The target was an HMA domain-containing protein from Candidatus Gottesmanbacteria.

Target sequence: MSDINTLKFYVTGITCDACLKLIKRRVNSIEGVLDFNVSLTGEAQVTARRDINLTEIKKSLEGTDYQVIN

Starting antibody Fv, with heavy (HC) and light (LC) chains each numbered sequentially: VH: EVQLVESGGGLVQPGGSLRLSCAASGFDFSDDFIHWVRQAPGKGLEWVASIYPGSGSTSYADSVKGRFTISADTSKNTAYLQMNSLRAEDTAVYYCARVDVLEVSSNSFVMVIDYWGQGTLVTVSS VL: DIQMTQSPSSLSASVGDRVTITCRASQSISNYLAWYQQKPGKAPKLLIYSASSLQSGVPSRFSGSRSGTDFTLTISSLQPEDFATYYCQQLTDNSKPGTFGQGTKVEIK

Computed backbone of the complex, before any changes:
């Protein structure tokens, strides 16, 4: 079993529940992501089978109004 | 395979209560909106209530606010509709439905019902 | 609220006919409209989303189009299995599902 890594961060620009689903779809498309949770307040946590960083998360949300902060 | 199975319908007197269940399988229950949509005999479709199990957020049609409560148990992949203070106009087939969110362009999306259950009949009769 | 008005309320047609059903929105909804088919005693089935996008598994004889606030479902060559009631639904409210049209019943002669 490879290392399981967890990264916590915040997402801004969330205005509705559909936003949560769209963000989840994009983040879950990142290779190695096992689980992702995000709340309406923007609290977010990703779990992956490899090291994952905020740059990859930001790239997955490119073109949207959602912003990643730590 | 996506499946939605409703249960709990039946005959009830006005002012009574029923609890409907919607058992889901074949998808991640926490990632999709679940709707209840009803259809009175010989009539069209009317949205009743929605839940996003991932956040627990709910919404209701004005015709049922304060009387109906939608809920979800993610450990059982099941949504519920608690119907209180039932009226004759609540008589309908109640469908459970999965809603997908489709991104149509940058920062815009639509919500579409892509799977429906078979329905469960609720009859409110004095 | 956005009201969706379907026309006609019912129609009869022969196998092979071109059938057109119209849904009018009370205000602009862009391309955010879905069409559903419901056969007697069965649950509805999604046919078209985003006004003109065909759902997977739906026959190509079904198509959708938009002109302003008027949306059209077309069946290019009606088949016996197309006997059903058709509903439109506006898709513009991201906090709750949009309203349905009242339905159009298609009967095969």
């Amino acid at each position: 079993m490879s290392d399981i890594n967890t990264l916590k961060f915040y997402v801004t620009g969330i205005t509705c529940d559909a936003c949560l689903k769209l963000i989840k779809r994009r983040v879950n498309s990142i290779e190695g992501v096992l689980d992702f949770n995000v709340s309406l307040t923007g609290e977010a946590q990703v779990t992956a089978r490899r090291d994952i960083n905020l740059t990859e998360i930001k790239k997955s949300l490119e073109g949207t109004d959602y912003q990643v902060i730590n | 395979e996506v499946q939605l199975v409703e249960s709990g319908g039946g005959l009830v007197q006005p002012g009574g209560s029923l609890r409907l269940s919607c058992a889901a399988s074949g998808f991640d229950f926490s990632d999709d909106f679940i709707h209840w949509v009803r259809q009175a005999p010989g009539k069209g479709l009317e949205w009743v209530a929605s839940i996003y199990p991932g956040s627990g957020s709910t919404s209701y049609a004005d015709s049922v606010k304060g009387r109906f409560t939608i809920s979800a148990d993610t450990s059982k992949n099941t949504a519920y509709l608690q119907m209180n203070s039932l009226r004759a106009e609540d008589t309908a087939v109640y469908y459970c439905a999965r809603v997908d969110v489709l991104e149509v362009s940058s920062n815009s999306f639509v919500m579409v019902i892509d799977y429906w259950g078979q329905g469960t009949l609720v009859t409110v009769s004095s | 609220d956005i009201q969706m008005t379907q026309s006609p309320s019912s129609l009869s047609a022969s196998v092979g006919d071109r059938v057109t059903i119209t849904c009018r929105a009370s205000q602009s909804i862009s391309n955010y409209l879905a069409w559903y088919q419901q056969k007697p005693g069965k649950a509805p089935k999604l046919l078209i989303y985003s006004a003109s996008s065909l759902q997977s598994g739906v026959p190509s004889r079904f198509s959708g189009s938009r002109s302003g606030t008027d949306f059209t479902l077309t069946i290019s060559s009606l088949q016996p299995e197309d006997f059903a009631t058709y509903y439109c639904q506006q898709l513009t409210d991201n906090s709750k599902p949009g309203t349905f049209g009242q339905g159009t019943k298609v009967e095969i002669k």

Nothing here was tested at the bench; all structures and outcomes are computed predictions.

## Step 1: HC D31Q + E103Y

Variant HC D31Q + E103Y showed a predicted loss in affinity, so the starting design stayed. HC D31 and E103 had formed salt bridges with target K24 and R26, respectively. Removing both negative charges probably hurt against this basic helix, but the variant could not be placed reliably, leaving its contacts unknown.

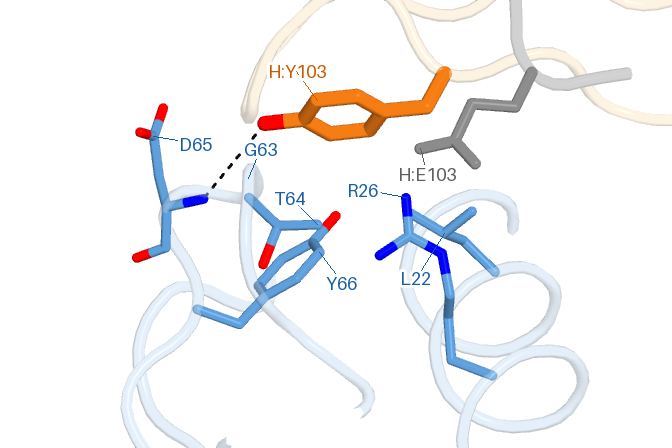
HC E103Y near target L22, R26 and G63 to Y66, with the old side chain gray, the new one orange and target residues blue. Each close-up shows one of several predicted models, with close polar atoms joined by dashes; some don't hold up in repeat predictions, and the text doesn't count them.

## Step 2: HC S106P

Predicted affinity after HC S106P stood above that of the starting design, and the mutation was kept. In CDR-H3, serine had hydrogen-bonded to the backbone of target G63, whereas proline rested against target G63 and T64. Its ring may have fitted that loop better while stiffening CDR-H3.

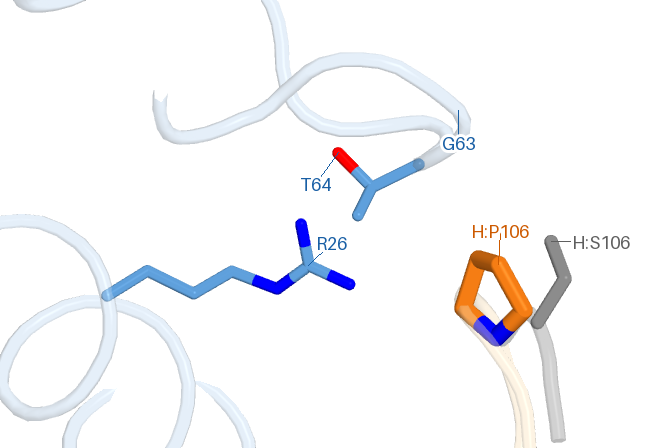
HC S106P beside target R26, G63 and T64.

## Step 3: HC Y52F + N107R

HC Y52F + N107R was predicted to strengthen binding, and both were carried forward. HC N107 had touched target T64 and D65, hydrogen-bonding to the latter's backbone. Arginine instead bonded to the target G63 backbone and formed a salt bridge with D65. HC F52 lay against target D17, as tyrosine had. The new charge pair was a plausible cause, though neither mutation was tried alone.

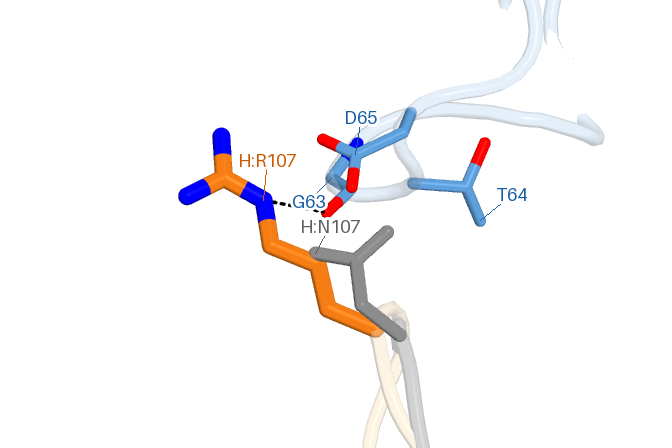
HC N107R beside target G63, T64 and D65.

## Step 4: HC S55T + LC Y32R + LC K96E

With HC S55T + LC Y32R + LC K96E, modelled affinity rose, making this the best design so far. HC T55, in CDR-H2, preserved serine's hydrogen bond to target D17 and its contact with L40. Neither LC position engaged the target consistently before or after, so the contacts did not explain the gain.

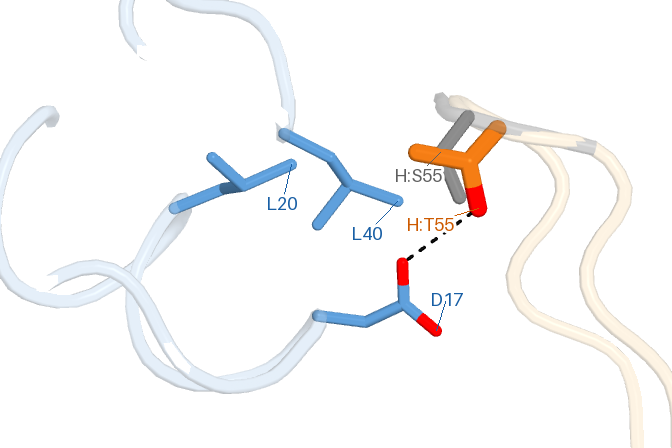
HC S55T with target D17, L20 and L40.

## Step 5: HC D32Y

With HC D32Y, the antibody was expected to bind about equally well, and the mutation was not adopted. This CDR-H1 position exchanged a salt bridge with target K21 for packing against it, while the HC D31 backbone gained a hydrogen bond to the same lysine. The changes apparently cancelled out.

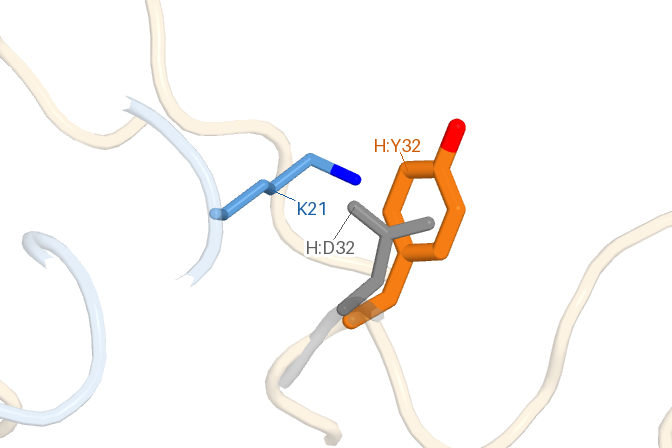
HC D32Y next to target K21.

## Step 6: HC F52R + V101Y

Variant HC F52R + V101Y showed a large computed loss in affinity and was discarded. HC F52 had contacted target D17, while HC V101 had nestled among target A18, K21 and L22, its backbone bonded to R25. No dependable complex emerged. Tyrosine may have been too bulky for the valine's site, although losing the ring at HC 52 could also have mattered.

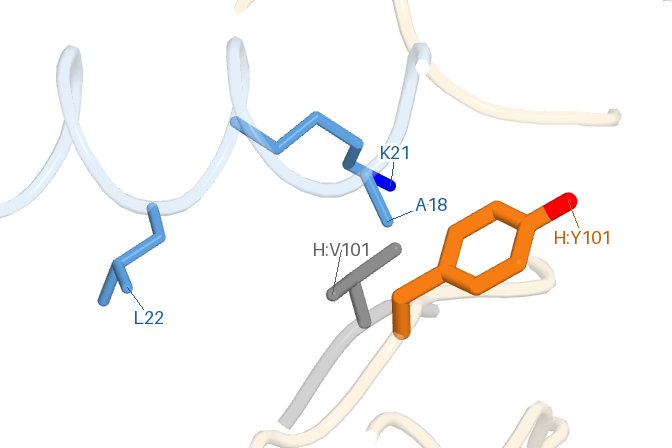
HC V101Y with target A18, K21 and L22.

## Step 7: LC N94S

Predicted affinity after LC N94S stood roughly level with the best design so far, which was retained. Neither side chain at this CDR-L3 position made lasting contact with the target, consistent with the neutral result.

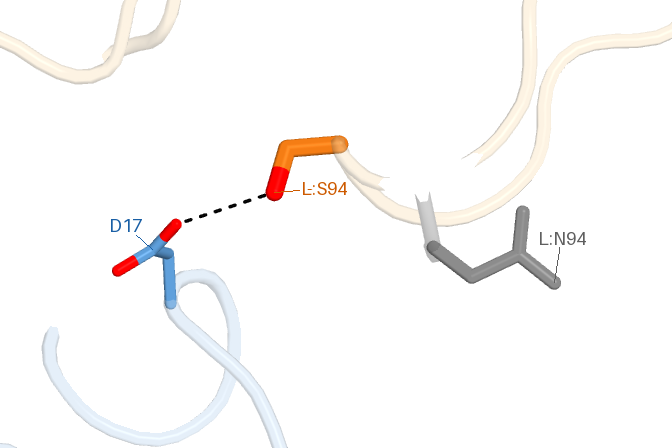
LC N94S and target D17, with the old binder overlaid on the new pose.

## Step 8: HC S57T + HC R107W + LC D93N

HC S57T + HC R107W + LC D93N was predicted to weaken binding sharply and was dropped. HC T57 kept the hydrogen bond to target D17, but HC W107 only grazed target G63, losing arginine's hydrogen bond there and its salt bridge with D65. LC N93 also lost aspartate's contact with target C16. Leaving the acidic target loop without its positive partner was a likely contributor.

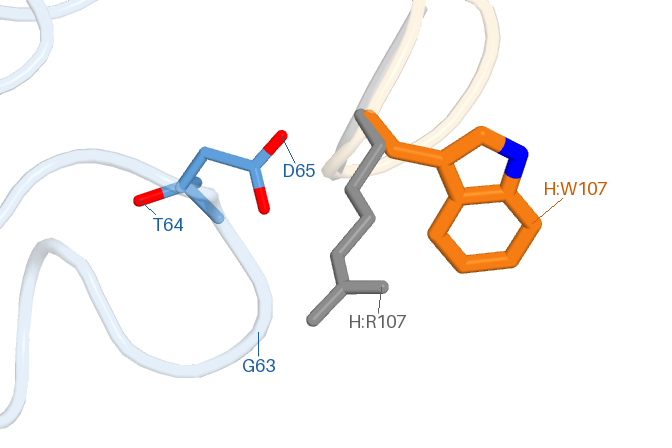
HC R107W beside target G63, T64 and D65.

## Step 9: LC S53T

When the binder carried LC S53T, its modelled affinity held about steady, and the mutation was left out. This CDR-L2 position had no persistent target contact as either residue, so the extra methyl presumably had nothing to engage.

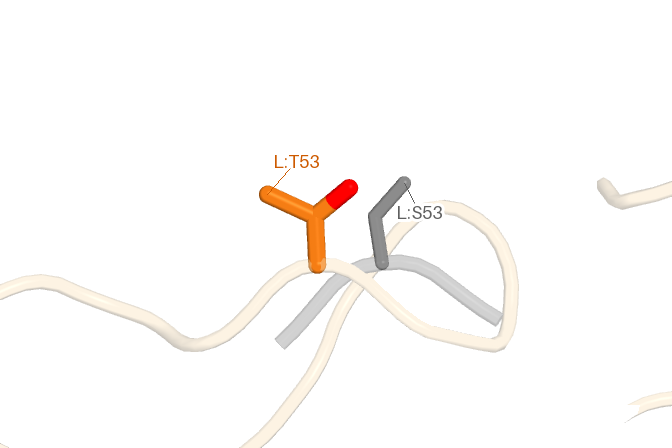
LC S53T, with no target residue near enough to draw.

## Step 10: HC D32Y + S105T + M111L + LC S95P

With HC D32Y + HC S105T + HC M111L + LC S95P, the antibody was expected to bind better, and all four were kept. HC Y32 repeated the exchange at target K21 seen in step 5, including the HC D31 backbone bond. HC L111 brushed target A18, where methionine had made no stable contact, and the other two positions remained disengaged. Since HC D32Y alone had been neutral, the gain probably needed at least one companion, perhaps acting through loop shape.

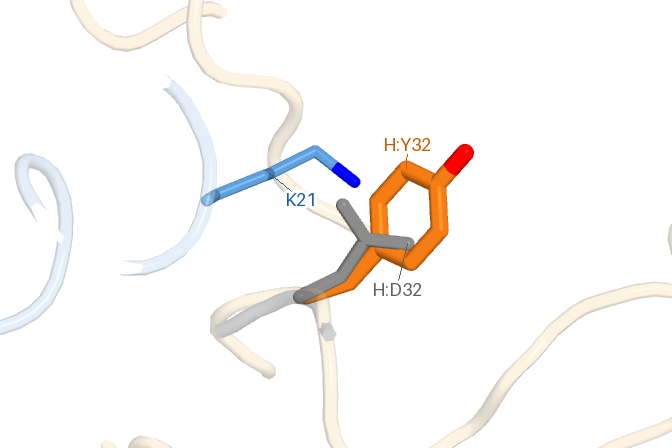
HC D32Y alongside target K21.

## Step 11: HC D31Y + S57G

Variant HC D31Y + S57G gave a predicted gain in affinity and became the best design so far. HC Y31 gave up aspartate's salt bridge with target K24 and backbone bond to K21. In return, it lay across target L20, K21 and K24 and hydrogen-bonded to N37 and the V38 backbone.

Nearby, HC D28 took over the salt bridge with target K24, and HC Y32 gained a hydrogen bond to target K21. This broader CDR-H1 footprint seemingly outweighed two losses: HC G57 no longer bonded to target D17, and HC R107 lost contact with target T64.

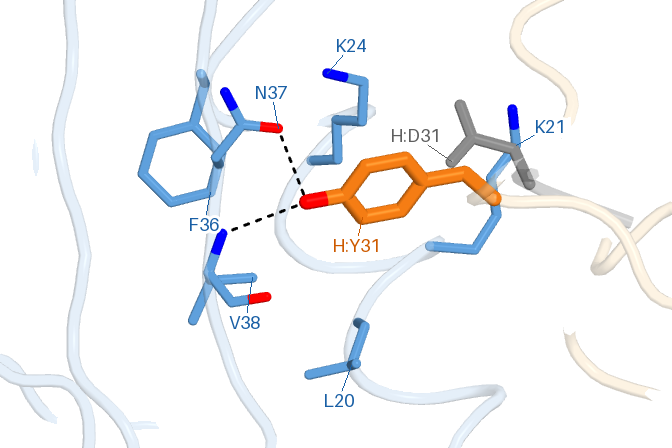
HC D31Y with target L20, K21, K24 and F36 to V38.

## Step 12: HC Y31D + Y32D + F52Y + P53A

Computed affinity after HC Y31D + Y32D + F52Y + P53A stood far below the best design so far, and the set was rejected. The aspartates restored salt bridges with target K24 and K21, but the bonds to target N37 and V38 disappeared, as did the HC D28 salt bridge. HC Y52 touched target L20 as well as D17. HC 53 had no regular contact either way, though its proline may have supported CDR-H2.

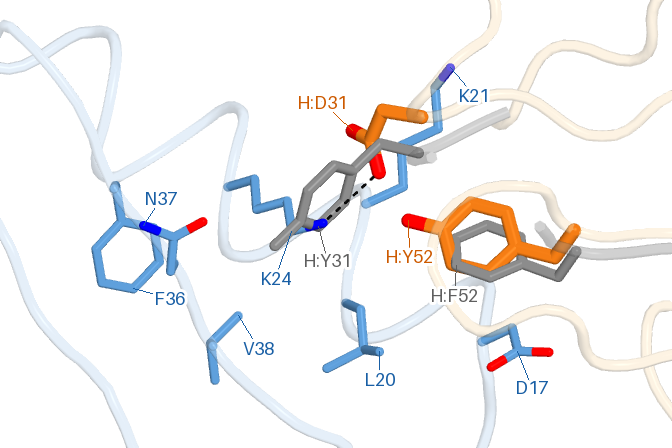
HC Y31D + F52Y with target D17, L20, K21, K24 and F36 to V38.

## Step 13: HC Y32W + F33H

HC Y32W + F33H was predicted to weaken binding and was not kept. HC W32 still leaned on target K21 but lacked tyrosine's hydrogen bond, and HC Y31 lost its packing there. HC H33 retained phenylalanine's contact with target A18 but not D17. Ring size and hydrogen-bond geometry appeared to matter beyond simply being aromatic.

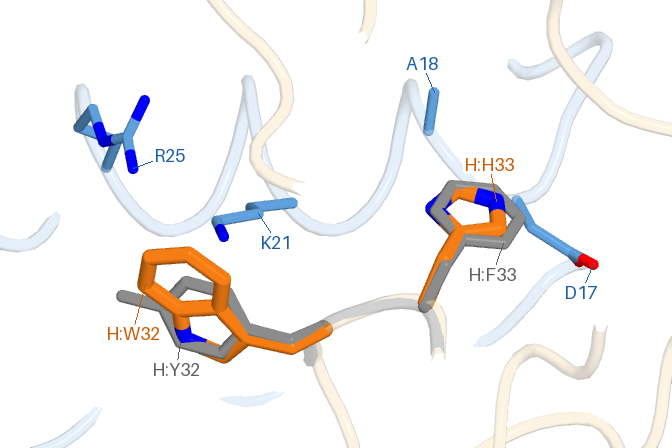
HC Y32W + F33H with target D17, A18, K21 and R25.

## Step 14: HC P106L

With HC P106L, modelled affinity fell, so proline stayed. Leucine touched target G63 but missed T64. Proline had now outperformed both serine and leucine, suggesting that its compact shape or backbone constraint counted for more than hydrophobicity alone.

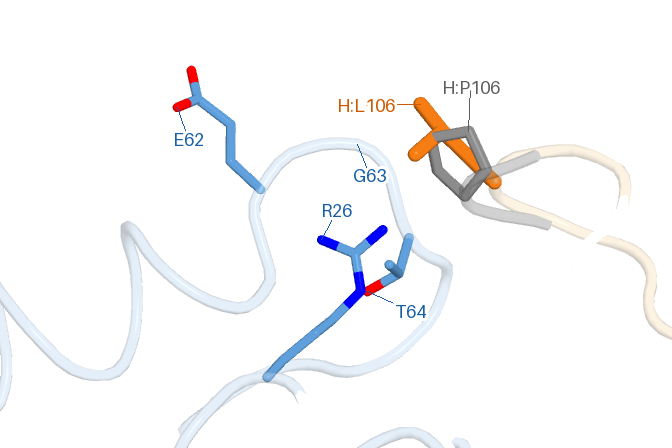
HC P106L near target R26, E62, G63 and T64.

## Step 15: HC Y31D + L102V

With HC Y31D + L102V, the antibody was expected to bind worse, and neither mutation was retained. HC D31 recovered its original bonds to target K21 and K24 but did not reach N37 or V38. The HC D28 salt bridge and HC Y32 hydrogen bond also went. HC V102 lost only leucine's glancing contacts with target L22 and R25, making CDR-H1 the likelier source of the decline.

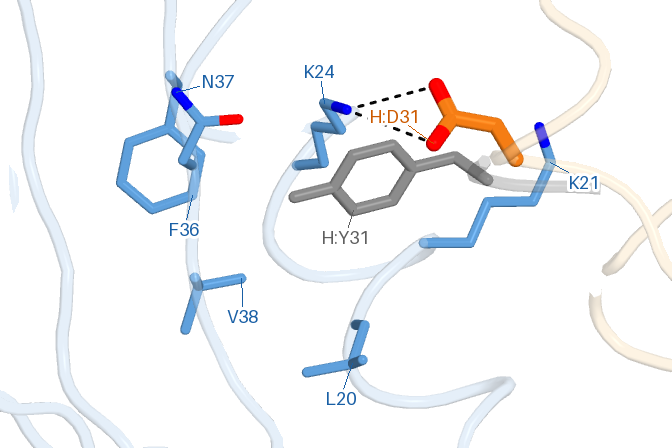
HC Y31D with target L20, K21, K24 and F36 to V38.

## Step 16: HC D28N + F52L

Variant HC D28N + F52L showed a large predicted loss in affinity and was set aside. It removed the charge paired with target K24 and the flat ring lying against target D17. Either could have mattered, but the modelled complex was too uncertain to reveal new contacts.

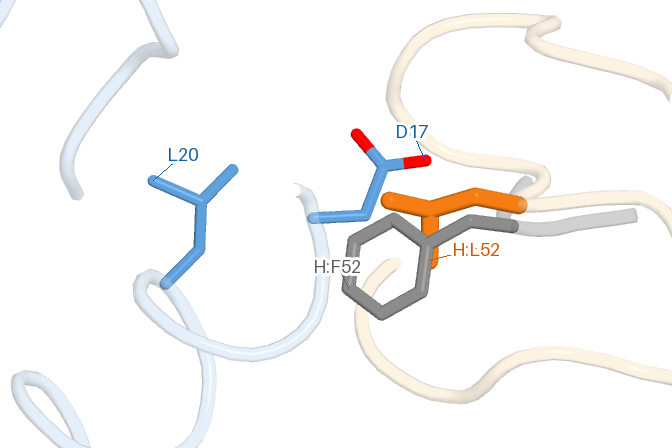
HC F52L near target D17 and L20, with the variant overlaid on the earlier design's pose.

## Step 17: HC Y31D + F52Y + T55S + T105S

Predicted affinity after HC Y31D + F52Y + T55S + T105S stood below the best design so far, so these reversions were dropped. HC Y52 still touched target D17, HC S55 kept its hydrogen bond there with less packing, and HC 105 remained disengaged. HC D31 again paired with target K24, but the bonds to target N37 and V38 vanished, along with the HC Y32 hydrogen bond. This supported a preference for tyrosine at HC 31 without isolating it.

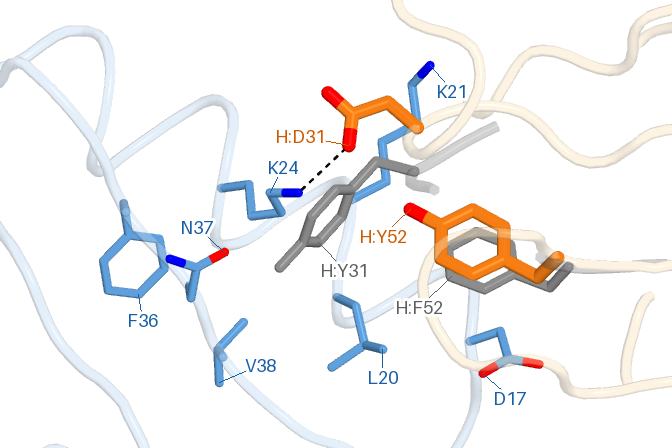
HC Y31D + F52Y beside target D17, L20, K21, K24 and F36 to V38.

## What the predictions favored

The best design overall came from step 11. It had a confidently modelled interface and was predicted to bind far better than the start. It carried HC D31Y + D32Y + Y52F + S55T + S57G + S105T + S106P + N107R + M111L and LC Y32R + S95P + K96E.

Final sequence: VH: EVQLVESGGGLVQPGGSLRLSCAASGFDFSYYFIHWVRQAPGKGLEWVASIFPGTGGTSYADSVKGRFTISADTSKNTAYLQMNSLRAEDTAVYYCARVDVLEVTPRSFVLVIDYWGQGTLVTVSS VL: DIQMTQSPSSLSASVGDRVTITCRASQSISNRLAWYQQKPGKAPKLLIYSASSLQSGVPSRFSGSRSGTDFTLTISSLQPEDFATYYCQQLTDNPEPGTFGQGTKVEIK

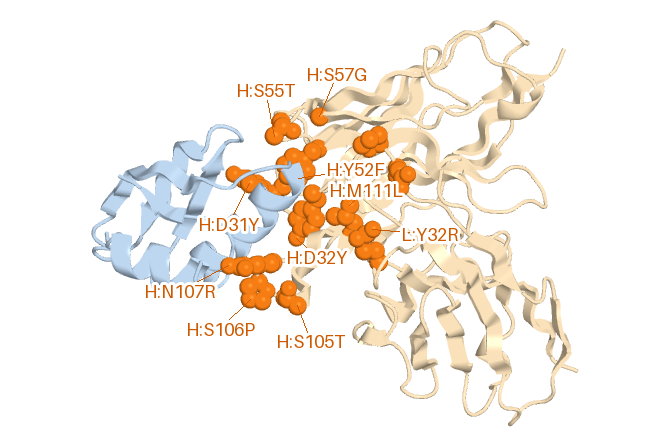
The final complex, with the target pale blue, the binder pale orange and side chains that differ from the start as orange spheres.

The predictions favored a heavy-chain interface with matched charges: acidic HC D28, D100 and E103 facing target K24, R25 and R26, and basic HC R107 facing target D65. They also favored proline at HC 106 and, at HC 31, a tyrosine spanning the target's helix and neighboring strand.

Around target D17, the preferred arrangement used phenylalanines at HC 33 and 52 and a small hydroxyl side chain at HC 55. Hydrophobic HC V101 and F109 covered target A18 and L22. HC 32 accepted either aspartate or tyrosine when changed alone, while HC D100 and F109 were never varied.

The predictions argued against neutralizing HC 28, 103 or 107, enlarging HC 101, removing the ring at HC 31 or 52, pairing tryptophan and histidine at HC 32 and 33, or putting leucine at HC 106. Only the last was tested alone, so the other cautions are inferences from combined mutations.